# Editing a nanobody against an Actinomycetospora monooxygenase

The target is antibiotic biosynthesis monooxygenase from Actinomycetospora succinea.

Target sequence: MYVIHIAVSLKPGRADEALRSLTDHIVPMSKQRPGFVKGTWYGDGESQGFALLTYSSRELAEQAAADISSTGPGADDPIALESVDVYAVQAEA

Starting nanobody, numbered sequentially along the chain: QVQLQESGGGLVQAGGSLRLSCAASGSISSFYQVGWYRQAPGKEREFVAAIKSDGSTEYADSVKGRFTISRDNAKNTVYLQMNSLKPEDTAVYYCAVVTFWSPRPSYWGQGTQVTVSS

The structures here are computed, so every effect on binding is a prediction rather than a measurement.

1. What does R104H do in the binder's CDR3? The predicted effect is negative. R104 forms a salt bridge with the target's D77 and hydrogen-bonds to the D76 backbone, despite the like-charged R14 nearby. Histidine yields no reliable pose, perhaps because it is too short and too weakly charged for that acidic loop. The starting design remains the incumbent.

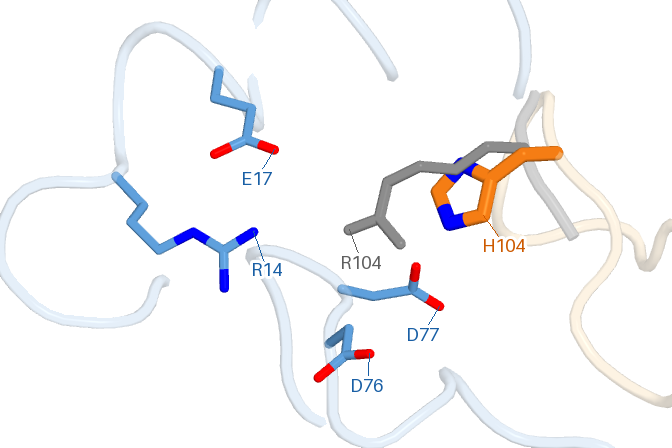
R104H near target R14, E17, D76 and D77, with the old side chain in gray, the new one in orange and target residues in blue. Only one of the repeated predictions is pictured each time, with dashes for its possible hydrogen bonds; the text follows the consensus of the predictions, so the two can differ.

2. How does S30Y/T99P/S102R/P103V fare, across CDR1 and CDR3? Its predicted effect is strongly negative, and the binding mode becomes uncertain. In the incumbent, S30 rests against target D67, while T99 and S102 make backbone hydrogen bonds with target H25 and P103 leans on it. Proline and added bulk could disrupt that arrangement, but no single edit can be blamed.

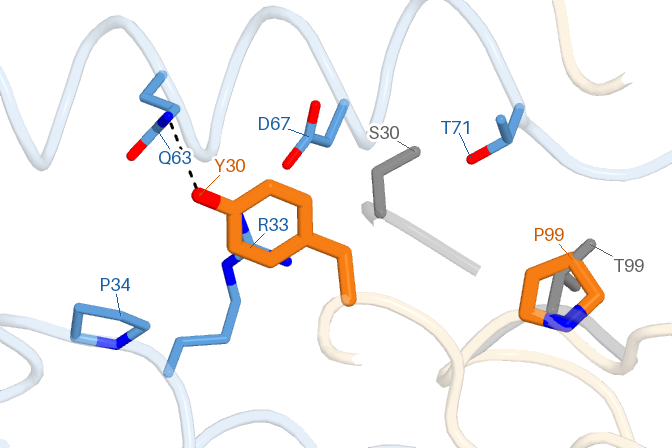
S30Y and T99P with target R33, P34, Q63, D67 and T71.

3. What happens with S106G in CDR3? The predicted effect is neutral, so the incumbent stays. The serine's hydrogen bond to target D77 disappears and the nanobody shifts, moving F31 from target T71 to R33 and P34. New CDR1 contacts may offset the losses.

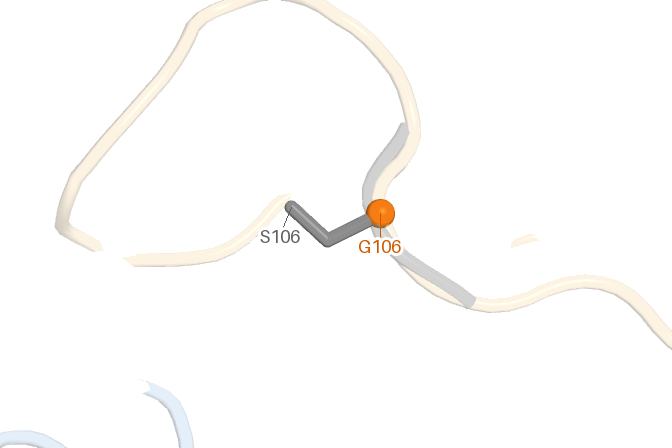
S106G, with the old binder laid onto the new pose and no target residue close enough to draw.

4. What about F31Y/V98D/F100L/R104G? This design has a negative predicted effect. In a shifted pose, L100 reaches target I26 and I68, where F100 lay against M29 and I68. Y31 and D98 only graze the target, and G104 has no lasting contact. The binder's R104 and S106 links to target D77 are both gone, a plausible cost.

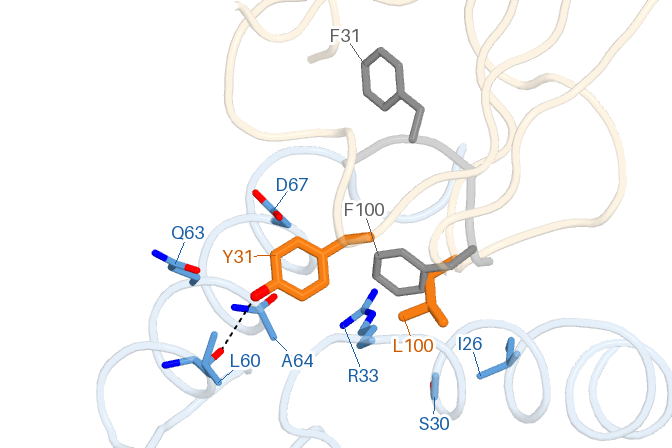
F100L and F31Y with target I26, S30, R33, L60, Q63, A64 and D67.

5. Where does F31H/Y32P/R104F/S106I lead? The predicted effect is heavily negative, with no dependable pose. The design replaces the CDR1 rings that cover target T71, H25 and M29, and puts hydrophobic side chains where two polar ones bond to target D77. Either change could matter.

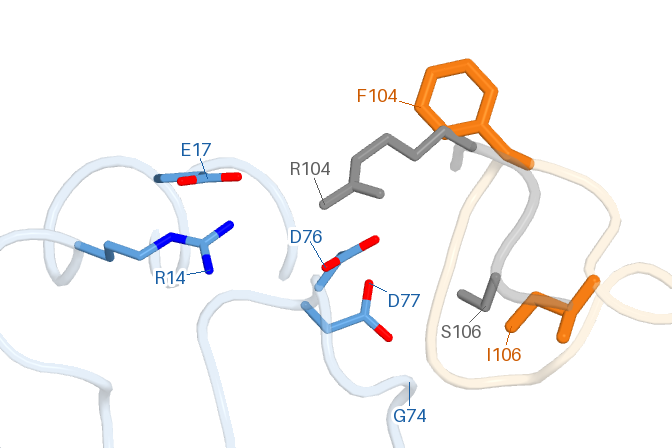
R104F and S106I with target R14, E17, G74, D76 and D77.

6. How does W101Y play out in CDR3? It comes out negative in the prediction. W101 nestles among target V8, I68, G72, P73, I79 and L81 and hydrogen-bonds to the T71 backbone. The tyrosine version cannot be placed with confidence. Its smaller ring probably fills this largely hydrophobic pocket less well, and it lacks the indole NH.

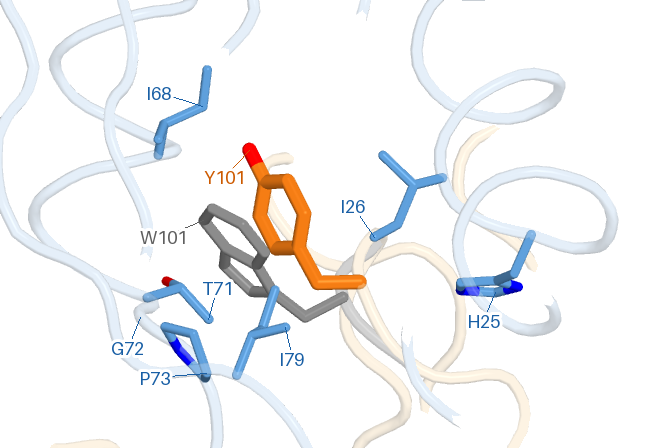
W101Y laid onto the earlier design's pose, with target H25, I26, I68, T71, G72, P73 and I79.

7. What comes of S30A/Y32R/F100Y/P103E? The predicted effect is roughly nil, and the edits are not kept. A30 adds contact with target T71, and E103 hydrogen-bonds to target H25 but sits near the like-charged D24. R32 gives up target M29, and Y100 trades I68 for H25. Gains and losses appear to cancel.

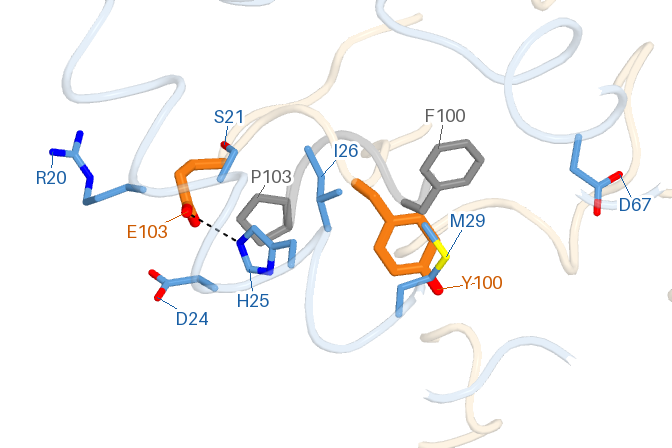
F100Y and P103E with target R20, S21, D24, H25, I26, M29 and D67.

8. What does R104G do alone? The predicted effect is negative, and the pose is unresolved. Glycine has no side chain to pair with target D77 or rest on D76. Together with R104H, this suggests that the arginine's reach and charge help seat CDR3.

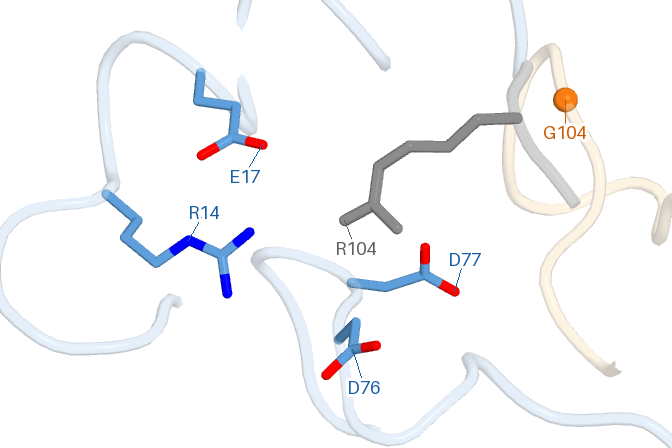
R104G with target R14, E17, D76 and D77.

9. How does T99E turn out in CDR3? The prediction is for a negative effect. T99 sits against target T71 and makes a backbone hydrogen bond with H25. Glutamate gives no trustworthy pose, so the cause is unclear, though a longer, charged side chain may not fit here.

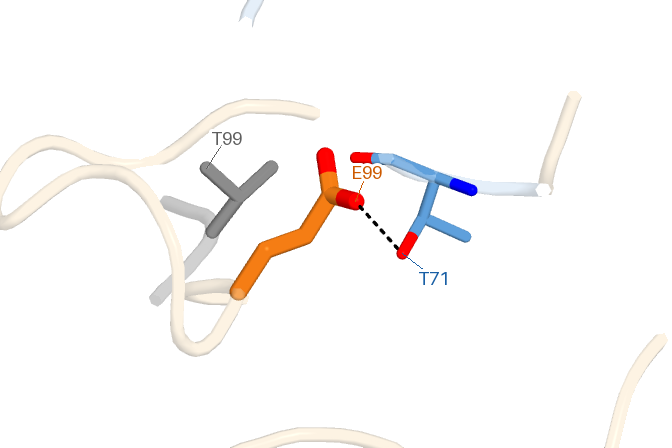
T99E beside target T71.

10. And F100H/W101N/S102P/S106A, all in CDR3? The predicted effect is sharply negative, with no clear placement on the target. Smaller, more polar residues replace the two rings that share target I68. Proline removes a backbone NH beside target H25, and alanine removes the hydroxyl that bonds to D77. Given design 6, losing the tryptophan is a likely contributor.

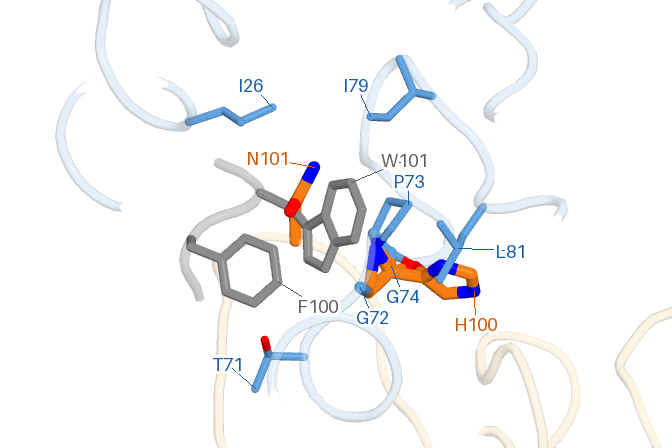
W101N and F100H with target I26, T71, G72, P73, G74, I79 and L81.

11. What is the effect of S30Y/T99I/P103F/S106T? It is predicted to be strongly negative. All four side chains grow, at positions facing target D67, T71, H25 and D77, and no convincing pose emerges. Crowding is possible, but the edits cannot be separated.

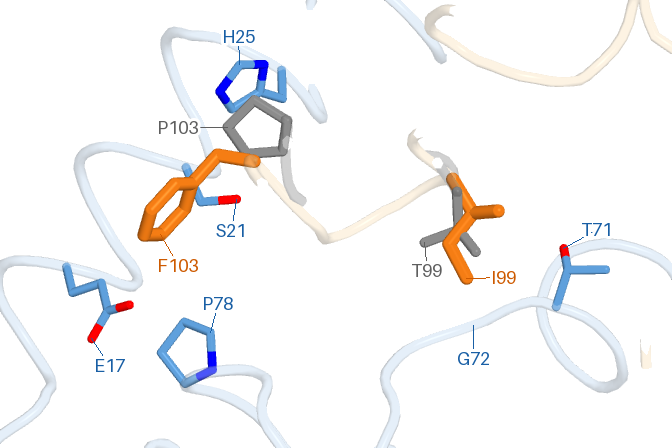
P103F and T99I with target E17, S21, H25, T71, G72 and P78.

12. What does P103I do in CDR3? The predicted effect is positive, and this design becomes the incumbent. Proline touches only target H25, whereas isoleucine lies along E17, R20, S21 and H25 on the same helix. Even charged residues offer nonpolar stems to pack against. That broader contact seems to outweigh the lost backbone bonds from T99 to target H25 and from R104 to target D76.

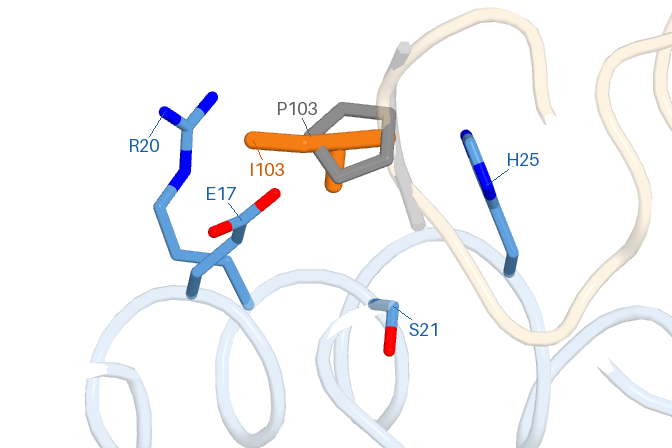
P103I, with the old binder laid onto the new pose, beside target E17, R20, S21 and H25.

13. How does Y32F fare in CDR1? Here the predicted effect is negative, so Y32 stays. Phenylalanine keeps contact with target H25 but loses M29, and the binder's S30 loses a hydrogen bond to target R33. Removing the hydroxyl may subtly reposition CDR1 in this background.

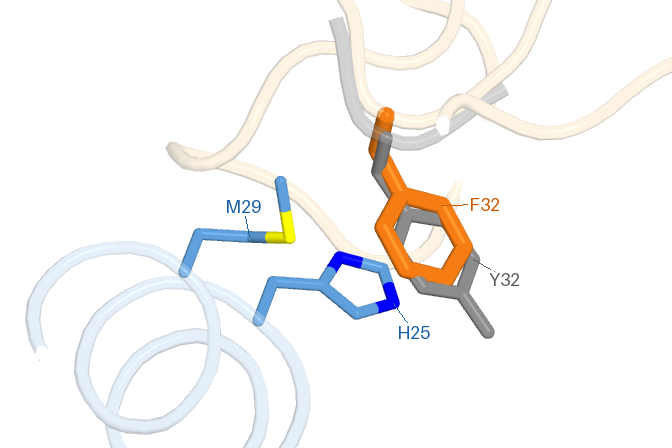
Y32F with target H25 and M29.

14. What about S29G/S53F/F100R/S102G, spanning all three CDRs? A strongly positive predicted effect makes this the new incumbent. In CDR2, S53 only brushed target M29, while F53 covers P28, M29 and Q32. R100 keeps the old ring's contacts with target I26, M29 and I68 and adds a salt bridge to D67, which suits a nonpolar stem with a charged tip. G102 retains the backbone bond to target H25. G29 gives up hydrogen bonds to target R33 and D67, but the binder's S30 gains bonds to target S70 and T71. The credit belongs to the set.

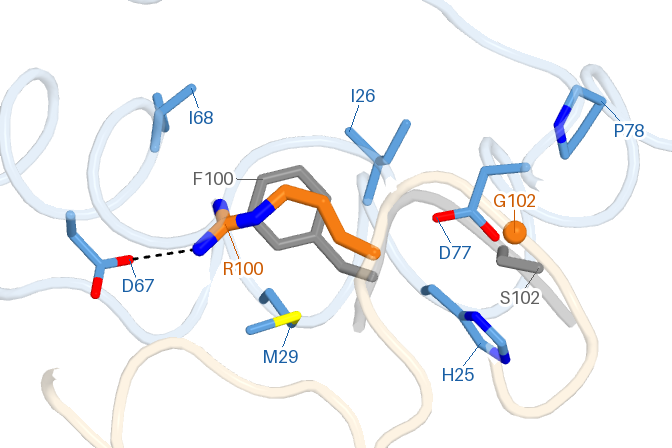
F100R and S102G with target H25, I26, M29, D67, I68, D77 and P78.

15. What follows from S30D/F31Y/D54Y/S106E? The predicted effect is strongly negative. D30 sits near target D67 and E106 near target D77, so likely repulsion replaces the serines' hydrogen bonds. R100 also loses its salt bridge to target D67. Y31 slips off target T71, and Y54 finds no stable partner.

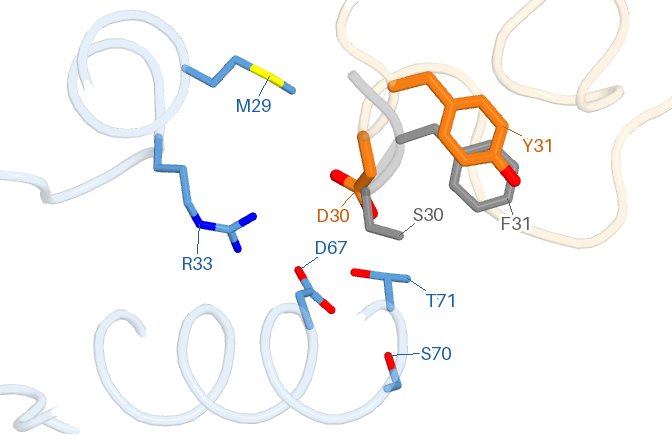
S30D and F31Y with target M29, R33, D67, S70 and T71.

16. What does G102A change in CDR3? The predicted effect is negligible, and glycine is retained. Alanine preserves the backbone bond to target H25 and touches D77, while the binder's T99 and W101 lose their contacts with that aspartate. There seems to be room for a methyl group, but no net benefit.

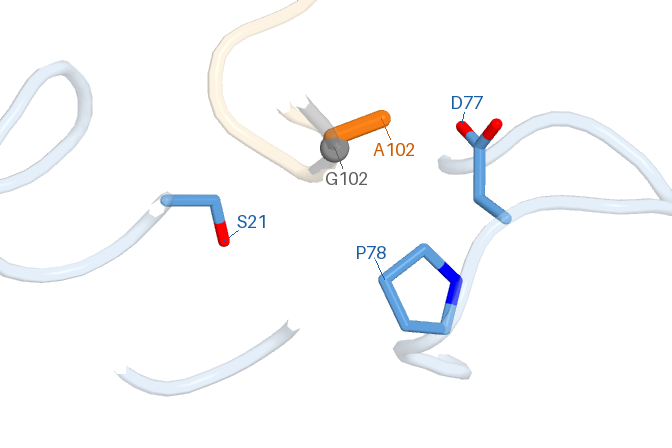
G102A with target S21, D77 and P78.

17. How does F31M/Y32F/D54N/Y107F do? Its predicted effect is positive, and it takes over as the incumbent. M31 keeps contact with target T71, and N54 still only skims Q32. F107 rests on target P73 and G74, without the tyrosine's hydrogen bonds to that loop. The binder's R100 and G102 gain backbone bonds to target S21, which may explain the improvement. Unlike in design 13, F32 holds both target H25 and M29, so its effect appears to depend on context.

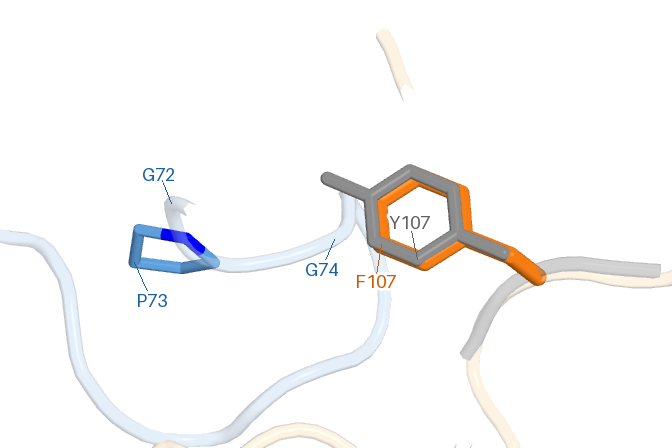
Y107F with target G72, P73 and G74.

18. What happens with N54R/R100Y/I103V/F107R? The prediction shows a large negative effect. R54 reaches target Q32 and R107 bonds to the target's T71 and G72 backbone. However, Y100 loses the D67 salt bridge and the I68 contact, despite a new hydrogen bond to the target's S30. The shorter V103 no longer reaches target R20, and the binder's S30 lets go of target S70 and T71. Together these losses probably dominate.

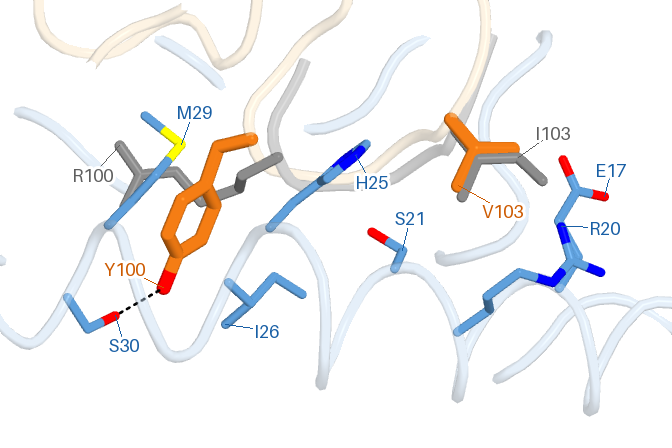
R100Y and I103V with target E17, R20, S21, H25, I26, M29 and S30.

19. Where does F32Y/R100F/G102S/R104T lead? The predicted effect is strongly negative, and the incumbent stands. F100 covers the same target residues as the arginine did (H25, I26, M29 and I68) but cannot pair with D67. T104 loses the salt bridge that R104 by now makes with target E17. Y32 loses target M29, and S102 the backbone bond to S21. The missing charge pairs are plausible causes, though neither is isolated.

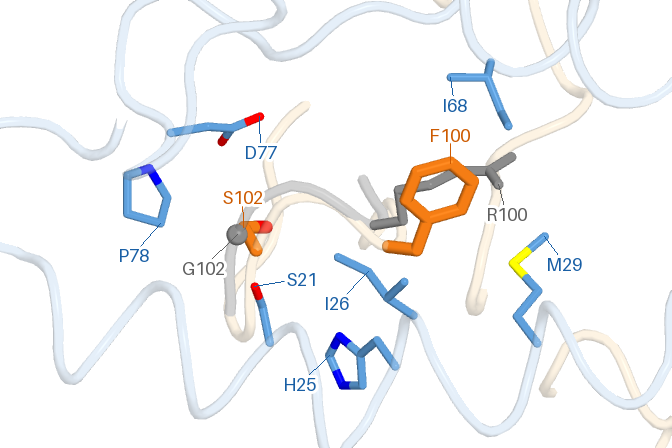
R100F and G102S with target S21, H25, I26, M29, I68, D77 and P78.

The best overall is design 17, which carries S29G/F31M/Y32F/S53F/D54N/F100R/S102G/P103I/Y107F. Its modeled interface is confident, and it is predicted to bind far better than the starting nanobody.

Final sequence: QVQLQESGGGLVQAGGSLRLSCAASGSIGSMFQVGWYRQAPGKEREFVAAIKFNGSTEYADSVKGRFTISRDNAKNTVYLQMNSLKPEDTAVYYCAVVTRWGIRPSFWGQGTQVTVSS

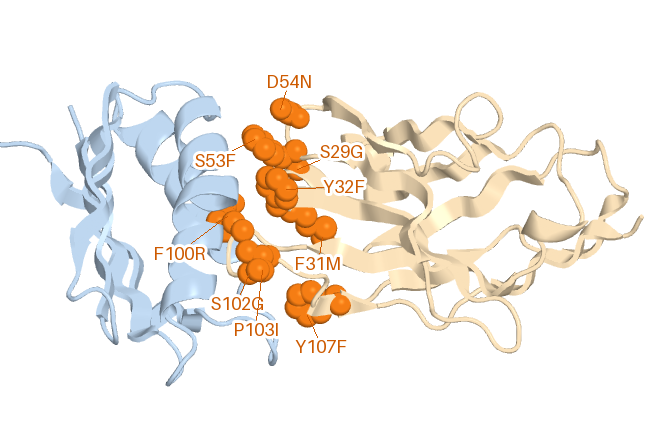
The whole final complex, with the target in pale blue, the binder in pale orange and side chains that differ from the start as orange spheres.

So what does this target want from a binder? The predictions favor a CDR3 built around W101, filling the pocket lined by target I26, I68, P73, I79 and L81. Along the target's helical surface, they favor isoleucine at binder position 103 against E17, R20, S21 and H25, and a small residue at 102 that bonds to H25 through its backbone. The best design also places aromatic rings at 32 and 53 around target M29, and nonpolar side chains at 31 and 107 on the T71 to G74 loop, though these arrived in combinations.

Around that core, the predictions favor arginines at binder positions 100 and 104, paired with target D67 and E17. Small hydroxyl side chains fit at 30, facing target S70 and T71, and at 99 and 106, facing D77, although glycine at 106 is tolerated in the starting design. They disfavor shrinking W101, replacing R104 and putting glutamate at 99. Combinations that remove R100, or place acids at 30 and 106 opposite the target's aspartates, are also predicted to bind much more weakly.